# Reading an aromatic binding surface, one mutation at a time

## The surface to be covered

Let's begin with the target's surface. The binder covers a broad, greasy patch made of helix and strand, with arginines around its rim. The target is an SRPBCC family protein from a Paracoccaceae bacterium, and proteins of this family typically fold around a hydrophobic cavity. The binder is a minibinder, a small protein of three helices.

Target sequence: MLFETLDDISVPIAEVFVAVTAGSVIERFAAKRGLILRRVDLARVLGLGPCWSTSFQFRGATRQALVDVIKFEPDHLLCFQTHVQGLTTEFTIRFTPISDSQTRLLFTIELLPNALPAGVFVHSLKFARARVTARFAQGVRELTQEITAGSN

Starting binder sequence: NKLSEEEAEEIADQYYFYYDMAFGVDDEDDEEIREKIKEAVKEGDYKKVEELAKEYIKKLMKKQ

In silico complex, binder last:
């Protein structure tokens, strides 16, 4: 199951890509949502392969996830992949220049269940597609605000 | 295929975790629905689990 949203920002495409691949934009965005992302590589900027680990508390249990960059195309595309409890999530950012000073960002989240409980969950989301899309779009707007701030 | 109480509870908590990620649920006041999901999971009745999930989604959408 896939959800997507567009956001256009007044930042040149090379600056957008640099801001996102610095990693700190996404880390700050996650921290505002209570999620601490720790770099697991020594790279100064994001690149292919494992990039973050995270741990968080849920109902008295510690949950852990590893975030991996599975596609990296400069000024064009980034794809992050995570696996949590039988659910694979792929988060993709596609970058398109609108002008010398403006970039179109297409954000996609794809939910890929690997177990029956995850499959039932993902199937149930079709009954709330509009609501889930709206929440995704709101989160994307907050992320693009962080991107814009990081480009200054 | 019957699951133990502990196995069914773990799966029910897994659904709650998924819905927390998707909708940002914040509380234990949905315990009645969670218990119904647990019982359906114990019976292996995943069609019933989907029906309960629809009810839960409708409830979450009203709390907005």

On the target, P117, V120, F121, L125 and A128 give the helical part of the patch its greasy character, while F56, F58, V84 and L87 do the same on the strands. R59, R63, R131 and R135 bring positive charge. The binder's helix 1 crosses most of this surface, helix 3 lies along the target's helical side, and helix 2 comes near R59.

Everything here, structures and outcomes alike, is computed; nothing has been measured in an assay. Each candidate changes the parent sequence, meaning the best design so far. A mutation is carried forward only if it is predicted to improve on that parent.

## Beside F58 and S124: binder positions 20 and 57

The first candidate is D20->S, on helix 1. In the parent, the binder's D20 rests against the target's F58. D20->S likely leaves complex formation unaffected, so the parent stays. The serine still touches F58. Perhaps the acid's charge simply matters little beside a phenylalanine.

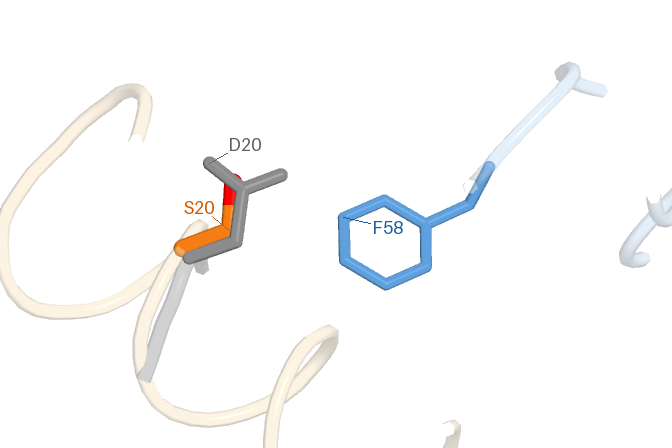
Close-up of D20->S, with the old side chain in gray, the new one in orange and the target's F58 in blue. In every panel, a dashed line is a polar contact in that particular model; the description keeps to bonds found in a majority of the models.

Next comes I57->F, on helix 3, where the binder's isoleucine sits against the target's S124. With I57->F, the binder is expected to bind less tightly. The model doesn't settle on a reliable pose, so there are no new contacts to read. The larger aromatic ring may not fit here.

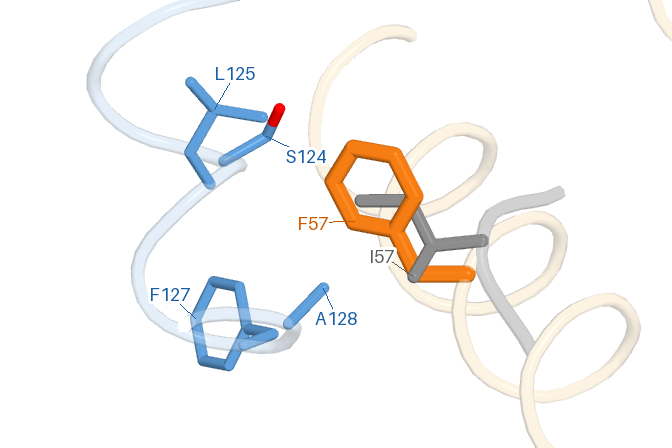
Close-up of I57->F, with the target's S124, L125, F127 and A128.

Back to position 20, now with D20->M. The starting contact is the same one, D20 against the target's F58. The short version for D20->M: likely no change. Methionine also keeps touching F58. Acid, small polar and long greasy side chains all come out level, which suggests a tolerant position.

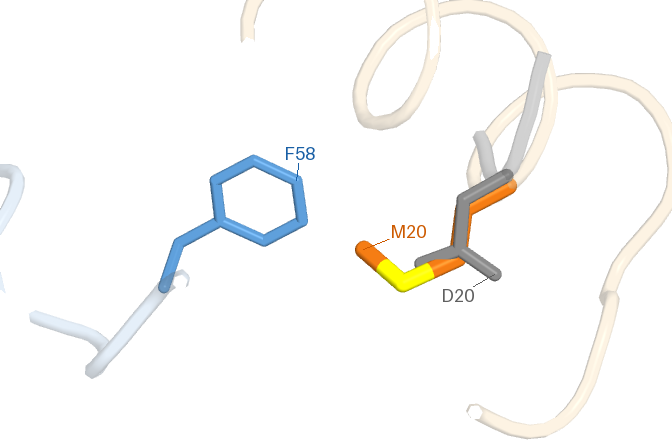
Close-up of D20->M, with the target's F58.

## The far end of helix 1: positions 24, 22 and 19

G24->V falls in the loop just after helix 1, where the binder's glycine makes only marginal contact with the target's R135. With G24->V, predicted binding comes out weaker than for the parent sequence. No dependable pose emerges. Glycine is the most flexible residue, so valine may stiffen a turn that needs that freedom.

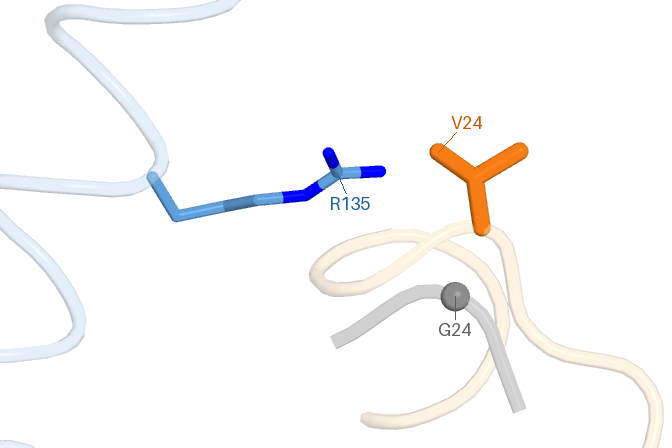
Close-up of G24->V, with the target's R135.

Two residues earlier is A22->Q. The binder's A22 nestles against the target's F121, and its backbone hydrogen-bonds to R135. As far as binding the target goes, A22->Q is predicted to be strongly detrimental. Again the pose is unreliable, so the contacts can't tell us why. A plausible reading is that a long polar side chain is too big for a spot filled by alanine.

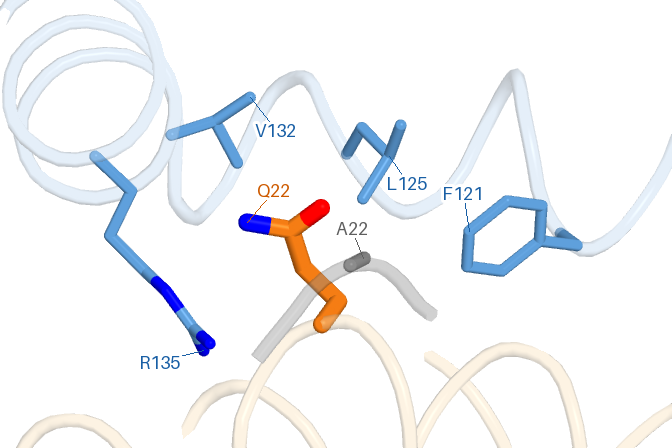
Close-up of A22->Q, with the target's F121, L125, V132 and R135.

Y19->I stays on helix 1. The binder's tyrosine packs against the target's F121 and hydrogen-bonds to S124. Introduced into the parent sequence, Y19->I is predicted to produce a loss in binding to the target. There is no trustworthy pose to inspect, but isoleucine has neither the aromatic ring nor the hydroxyl, and either absence could hurt.

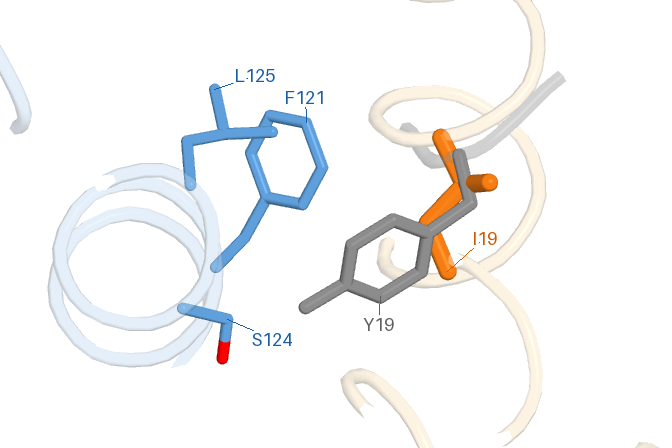
Close-up of Y19->I, with the target's F121, S124 and L125.

## Facing the strands: positions 17 and 16

In F17->N, the binder's phenylalanine, on helix 1, begins packed against the target's F56, F58 and V84. F17->N likely leaves complex formation unaffected. The asparagine keeps F58 and gains a hydrogen bond to Q85. Nearby, Y18 and M21 pick up contacts, while Y15, A22 and F23 each lose one. The new polar contact may offset the lost greasy packing, and the parent remains as it was.

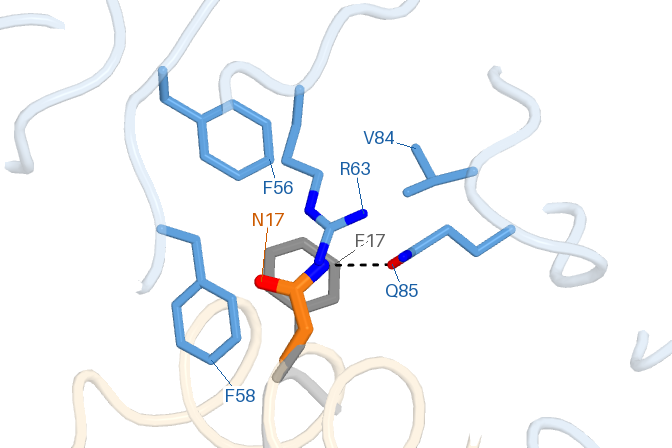
Close-up of F17->N, with the target's F56, F58, R63, V84 and Q85.

The neighbouring candidate is Y16->I, also on helix 1, where the binder's tyrosine packs against the target's F58. With Y16->I, the binder is expected to bind much more tightly, so isoleucine 16 is carried forward. Curiously, the new side chain has no steady target contact of its own. Instead, the binder's D13 now packs against F58 and R59, and Y19 against S124, while D20, F23 and Q64 each give up a contact. The smaller side chain may let its neighbours settle better, but the contacts alone don't account for so large a gain.

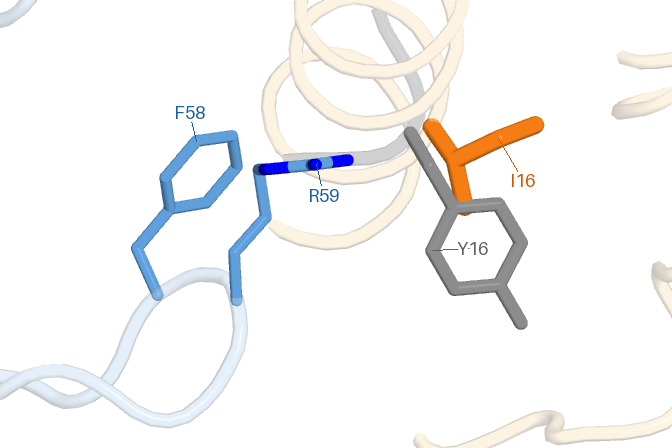
Close-up of Y16->I, with the target's F58 and R59.

## Helix 3, helix 2 and the proline: positions 61, 15, 34 and 46

M61->A sits near the end of helix 3. In the new parent, the binder's methionine packs against the target's R131, and its backbone hydrogen-bonds to the same residue. The short version for M61->A: likely much worse binding. The backbone bond survives, but the side-chain packing goes. Q64 reaches R131 instead, and D13 loses F58. Alanine is probably just too short to cover this area.

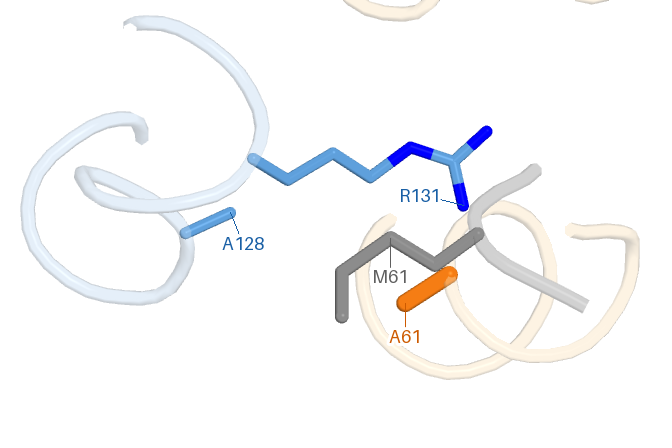
Close-up of M61->A, with the target's A128 and R131.

Over on helix 1 is Y15->W. The binder's tyrosine packs against the target's P117, V120 and F121, and its side chain hydrogen-bonds to the backbone of P117. With Y15->W, predicted binding comes out far weaker than for the parent sequence. Tryptophan keeps the hydrogen bond and the packing on P117 and V120, but loses F121. The bulkier ring system may fit this spot poorly.

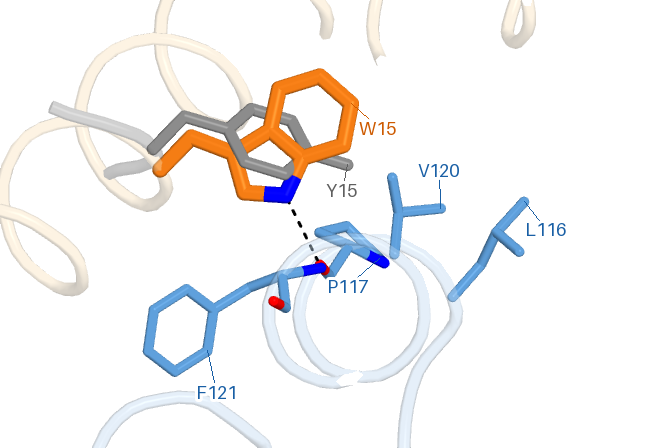
Close-up of Y15->W, with the target's L116, P117, V120 and F121.

R34->H takes us to helix 2, where the binder's arginine has no steady target contact in this parent. As far as binding the target goes, R34->H is predicted to be detrimental. Yet the histidine gains packing against the target's R59, and I16, M21 and Y46 each gain a contact too, while D13 and Y18 each lose one. The contacts don't explain this result.

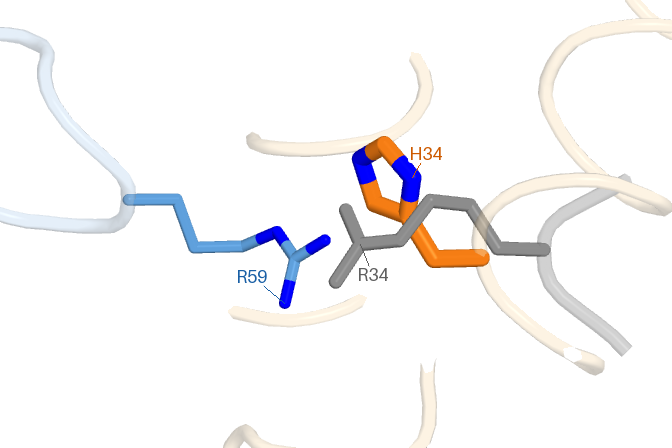
Close-up of R34->H, with the target's R59.

Y46->F is on helix 3, with the binder's tyrosine packed against the target's L116 and V120. Introduced into the parent sequence, Y46->F is predicted to produce a loss in binding to the target. Both contacts remain. The only chemical difference is the missing hydroxyl, so that group probably helps in some way the contacts don't reveal.

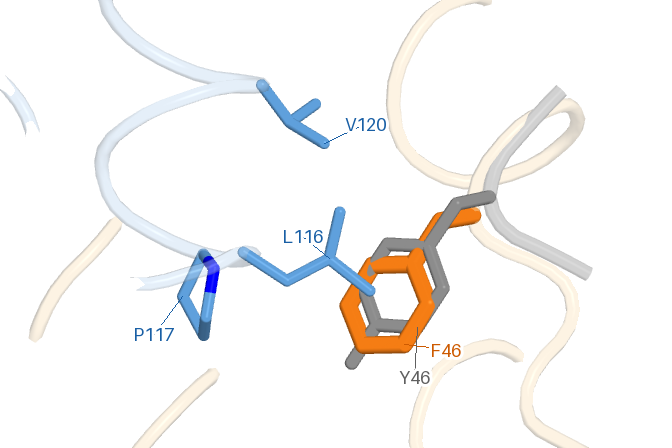
Close-up of Y46->F, with the target's L116, P117 and V120.

## The middle of helix 1 and its outer face: positions 18, 12 and 9

Now Y18->F, on helix 1. The binder's tyrosine packs against the target's A118 and F121, and its side chain hydrogen-bonds to the backbone of Q85. Y18->F likely leaves complex formation unaffected. The hydrogen bond and the A118 contact go, but phenylalanine keeps F121 and adds V84 and L87. Extra greasy packing may compensate for the lost polar contact.

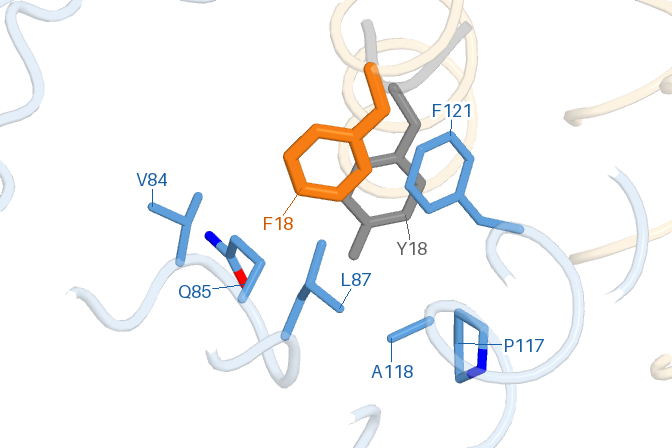
Close-up of Y18->F, with the target's V84, Q85, L87, P117, A118 and F121.

A12->V is on helix 1 as well, though the binder's alanine has no steady contact with the target. With A12->V, the binder is expected to bind much less tightly. Valine makes no target contact either. Y18 loses its hydrogen bond to Q85, but Y18->F loses it too at no predicted cost. The added bulk may instead disturb the binder's own packing.

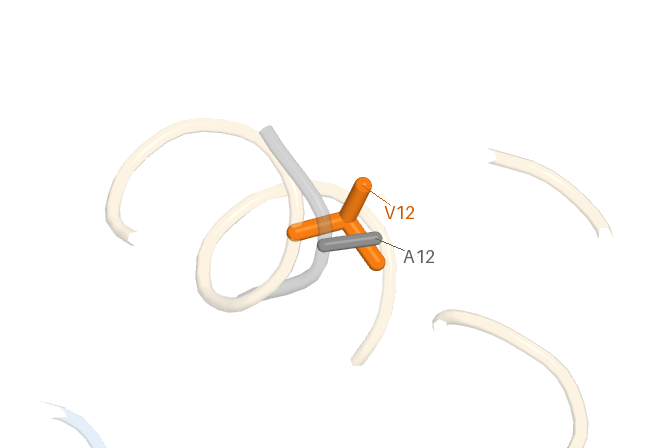
Close-up of A12->V, where no target residue is near enough to be drawn.

E9->M is near the start of helix 1, where the binder's glutamate only grazes the target's R59. The short version for E9->M: likely worse binding. Methionine loses that slight contact, although I16 now reaches F58. Giving up a negative charge near an arginine may be part of the reason.

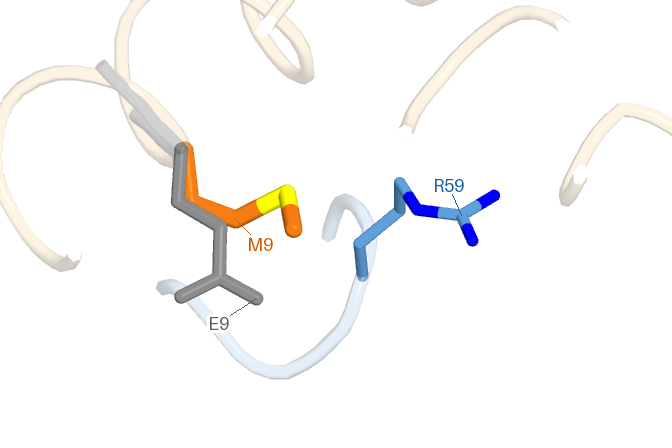
Close-up of E9->M, with the target's R59.

Position 18 returns with Y18->W, starting from the same tyrosine contacts: the target's A118 and F121, plus the backbone of Q85. With Y18->W, predicted binding comes out stronger than for the parent sequence, so tryptophan 18 joins isoleucine 16 in the new parent. The hydrogen bond disappears here too, but tryptophan packs against Q85, L87, P117, A118 and F121. Its larger aromatic surface is the likely advantage, even though A22 loses its contacts with F121 and R135.

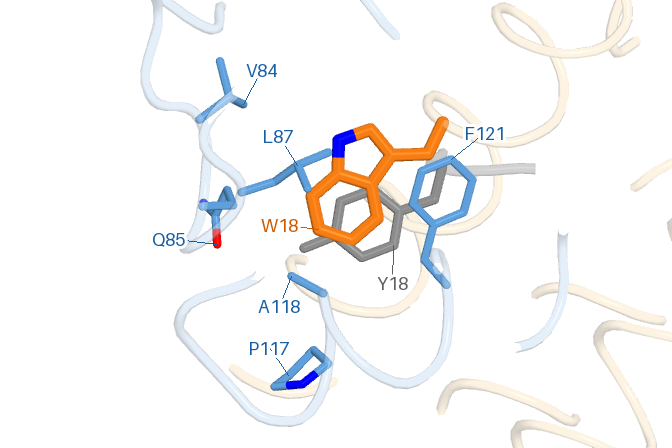
Close-up of Y18->W, with the target's V84, Q85, L87, P117, A118 and F121.

## The arginine rim: positions 13 and 10

D13->N, on helix 1, changes a binder aspartate that packs against the target's F58 and R59 and forms a salt bridge with R59. As far as binding the target goes, D13->N is predicted to be neutral. Asparagine keeps the packing but not the salt bridge. Other binder acids lie near R59, which may soften the loss.

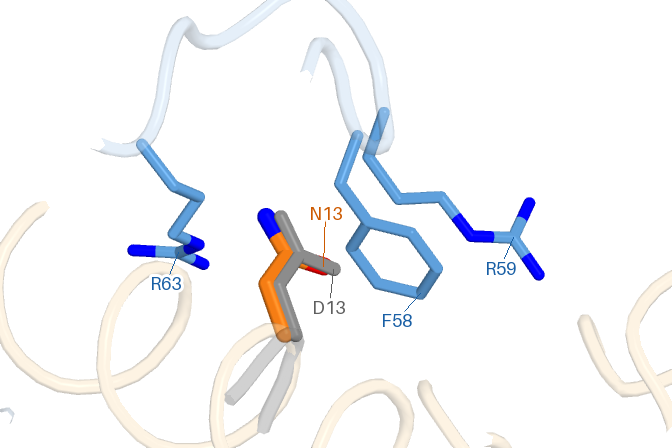
Close-up of D13->N, with the target's F58, R59 and R63.

E10->R, also on helix 1, reverses the charge of a binder glutamate that forms a salt bridge with the target's R63. Introduced into the parent sequence, E10->R is predicted to produce no net change in binding to the target. The arginine merely brushes Q85, and D13 loses its packing on F58 and R59, while M21 gains a backbone hydrogen bond to R135. The original salt bridge may contribute little overall.

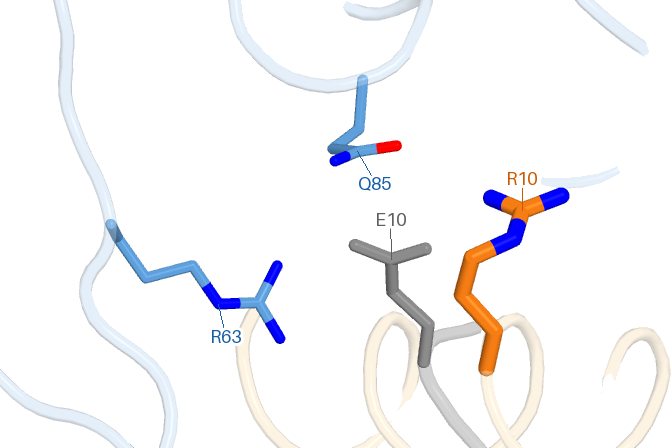
Close-up of E10->R, with the target's R63 and Q85.

## What this target wants from a binder

The best design overall carries Y16->I and Y18->W, and is predicted to bind far better than the starting sequence.

Final binder sequence: NKLSEEEAEEIADQYIFWYDMAFGVDDEDDEEIREKIKEAVKEGDYKKVEELAKEYIKKLMKKQ

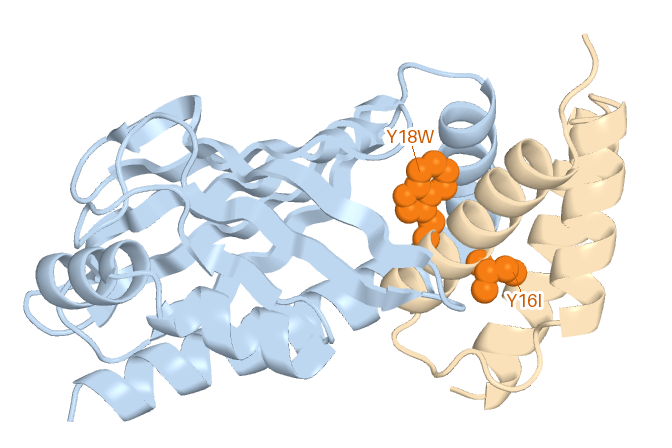
The whole final complex, with the target in pale blue, the binder in pale orange and the side chains that differ from the start as orange spheres.

The predictions favor a helix 1 that lays well-fitted aromatics over the target's greasy patch. At position 18, a large aromatic does best: tryptophan beats tyrosine, while phenylalanine merely matches it. Bigger is not a general rule, though. Position 15 favors tyrosine over tryptophan against P117, V120 and F121, and position 19 favors tyrosine over isoleucine near F121 and S124. Position 16 favors isoleucine over tyrosine, for reasons the contacts only partly show.

On helix 3, the predictions favor methionine at 61 to cover R131, tyrosine at 46 beside L116 and V120, and isoleucine rather than phenylalanine at 57. Small residues are worth keeping at 12, 22 and 24, where the larger replacements tried all come out worse.

Around the arginines, charge gives a mixed lesson. Acids suit R59 and R63 in principle, and losing E9 is predicted to hurt, yet changing D13 or E10 costs nothing overall. Positions 17 and 20 also look forgiving of the changes tried, which makes them reasonable places to adjust other properties. What to avoid, on these predictions, is added bulk at tight positions and trimming the side chains that cover the helical side of the patch.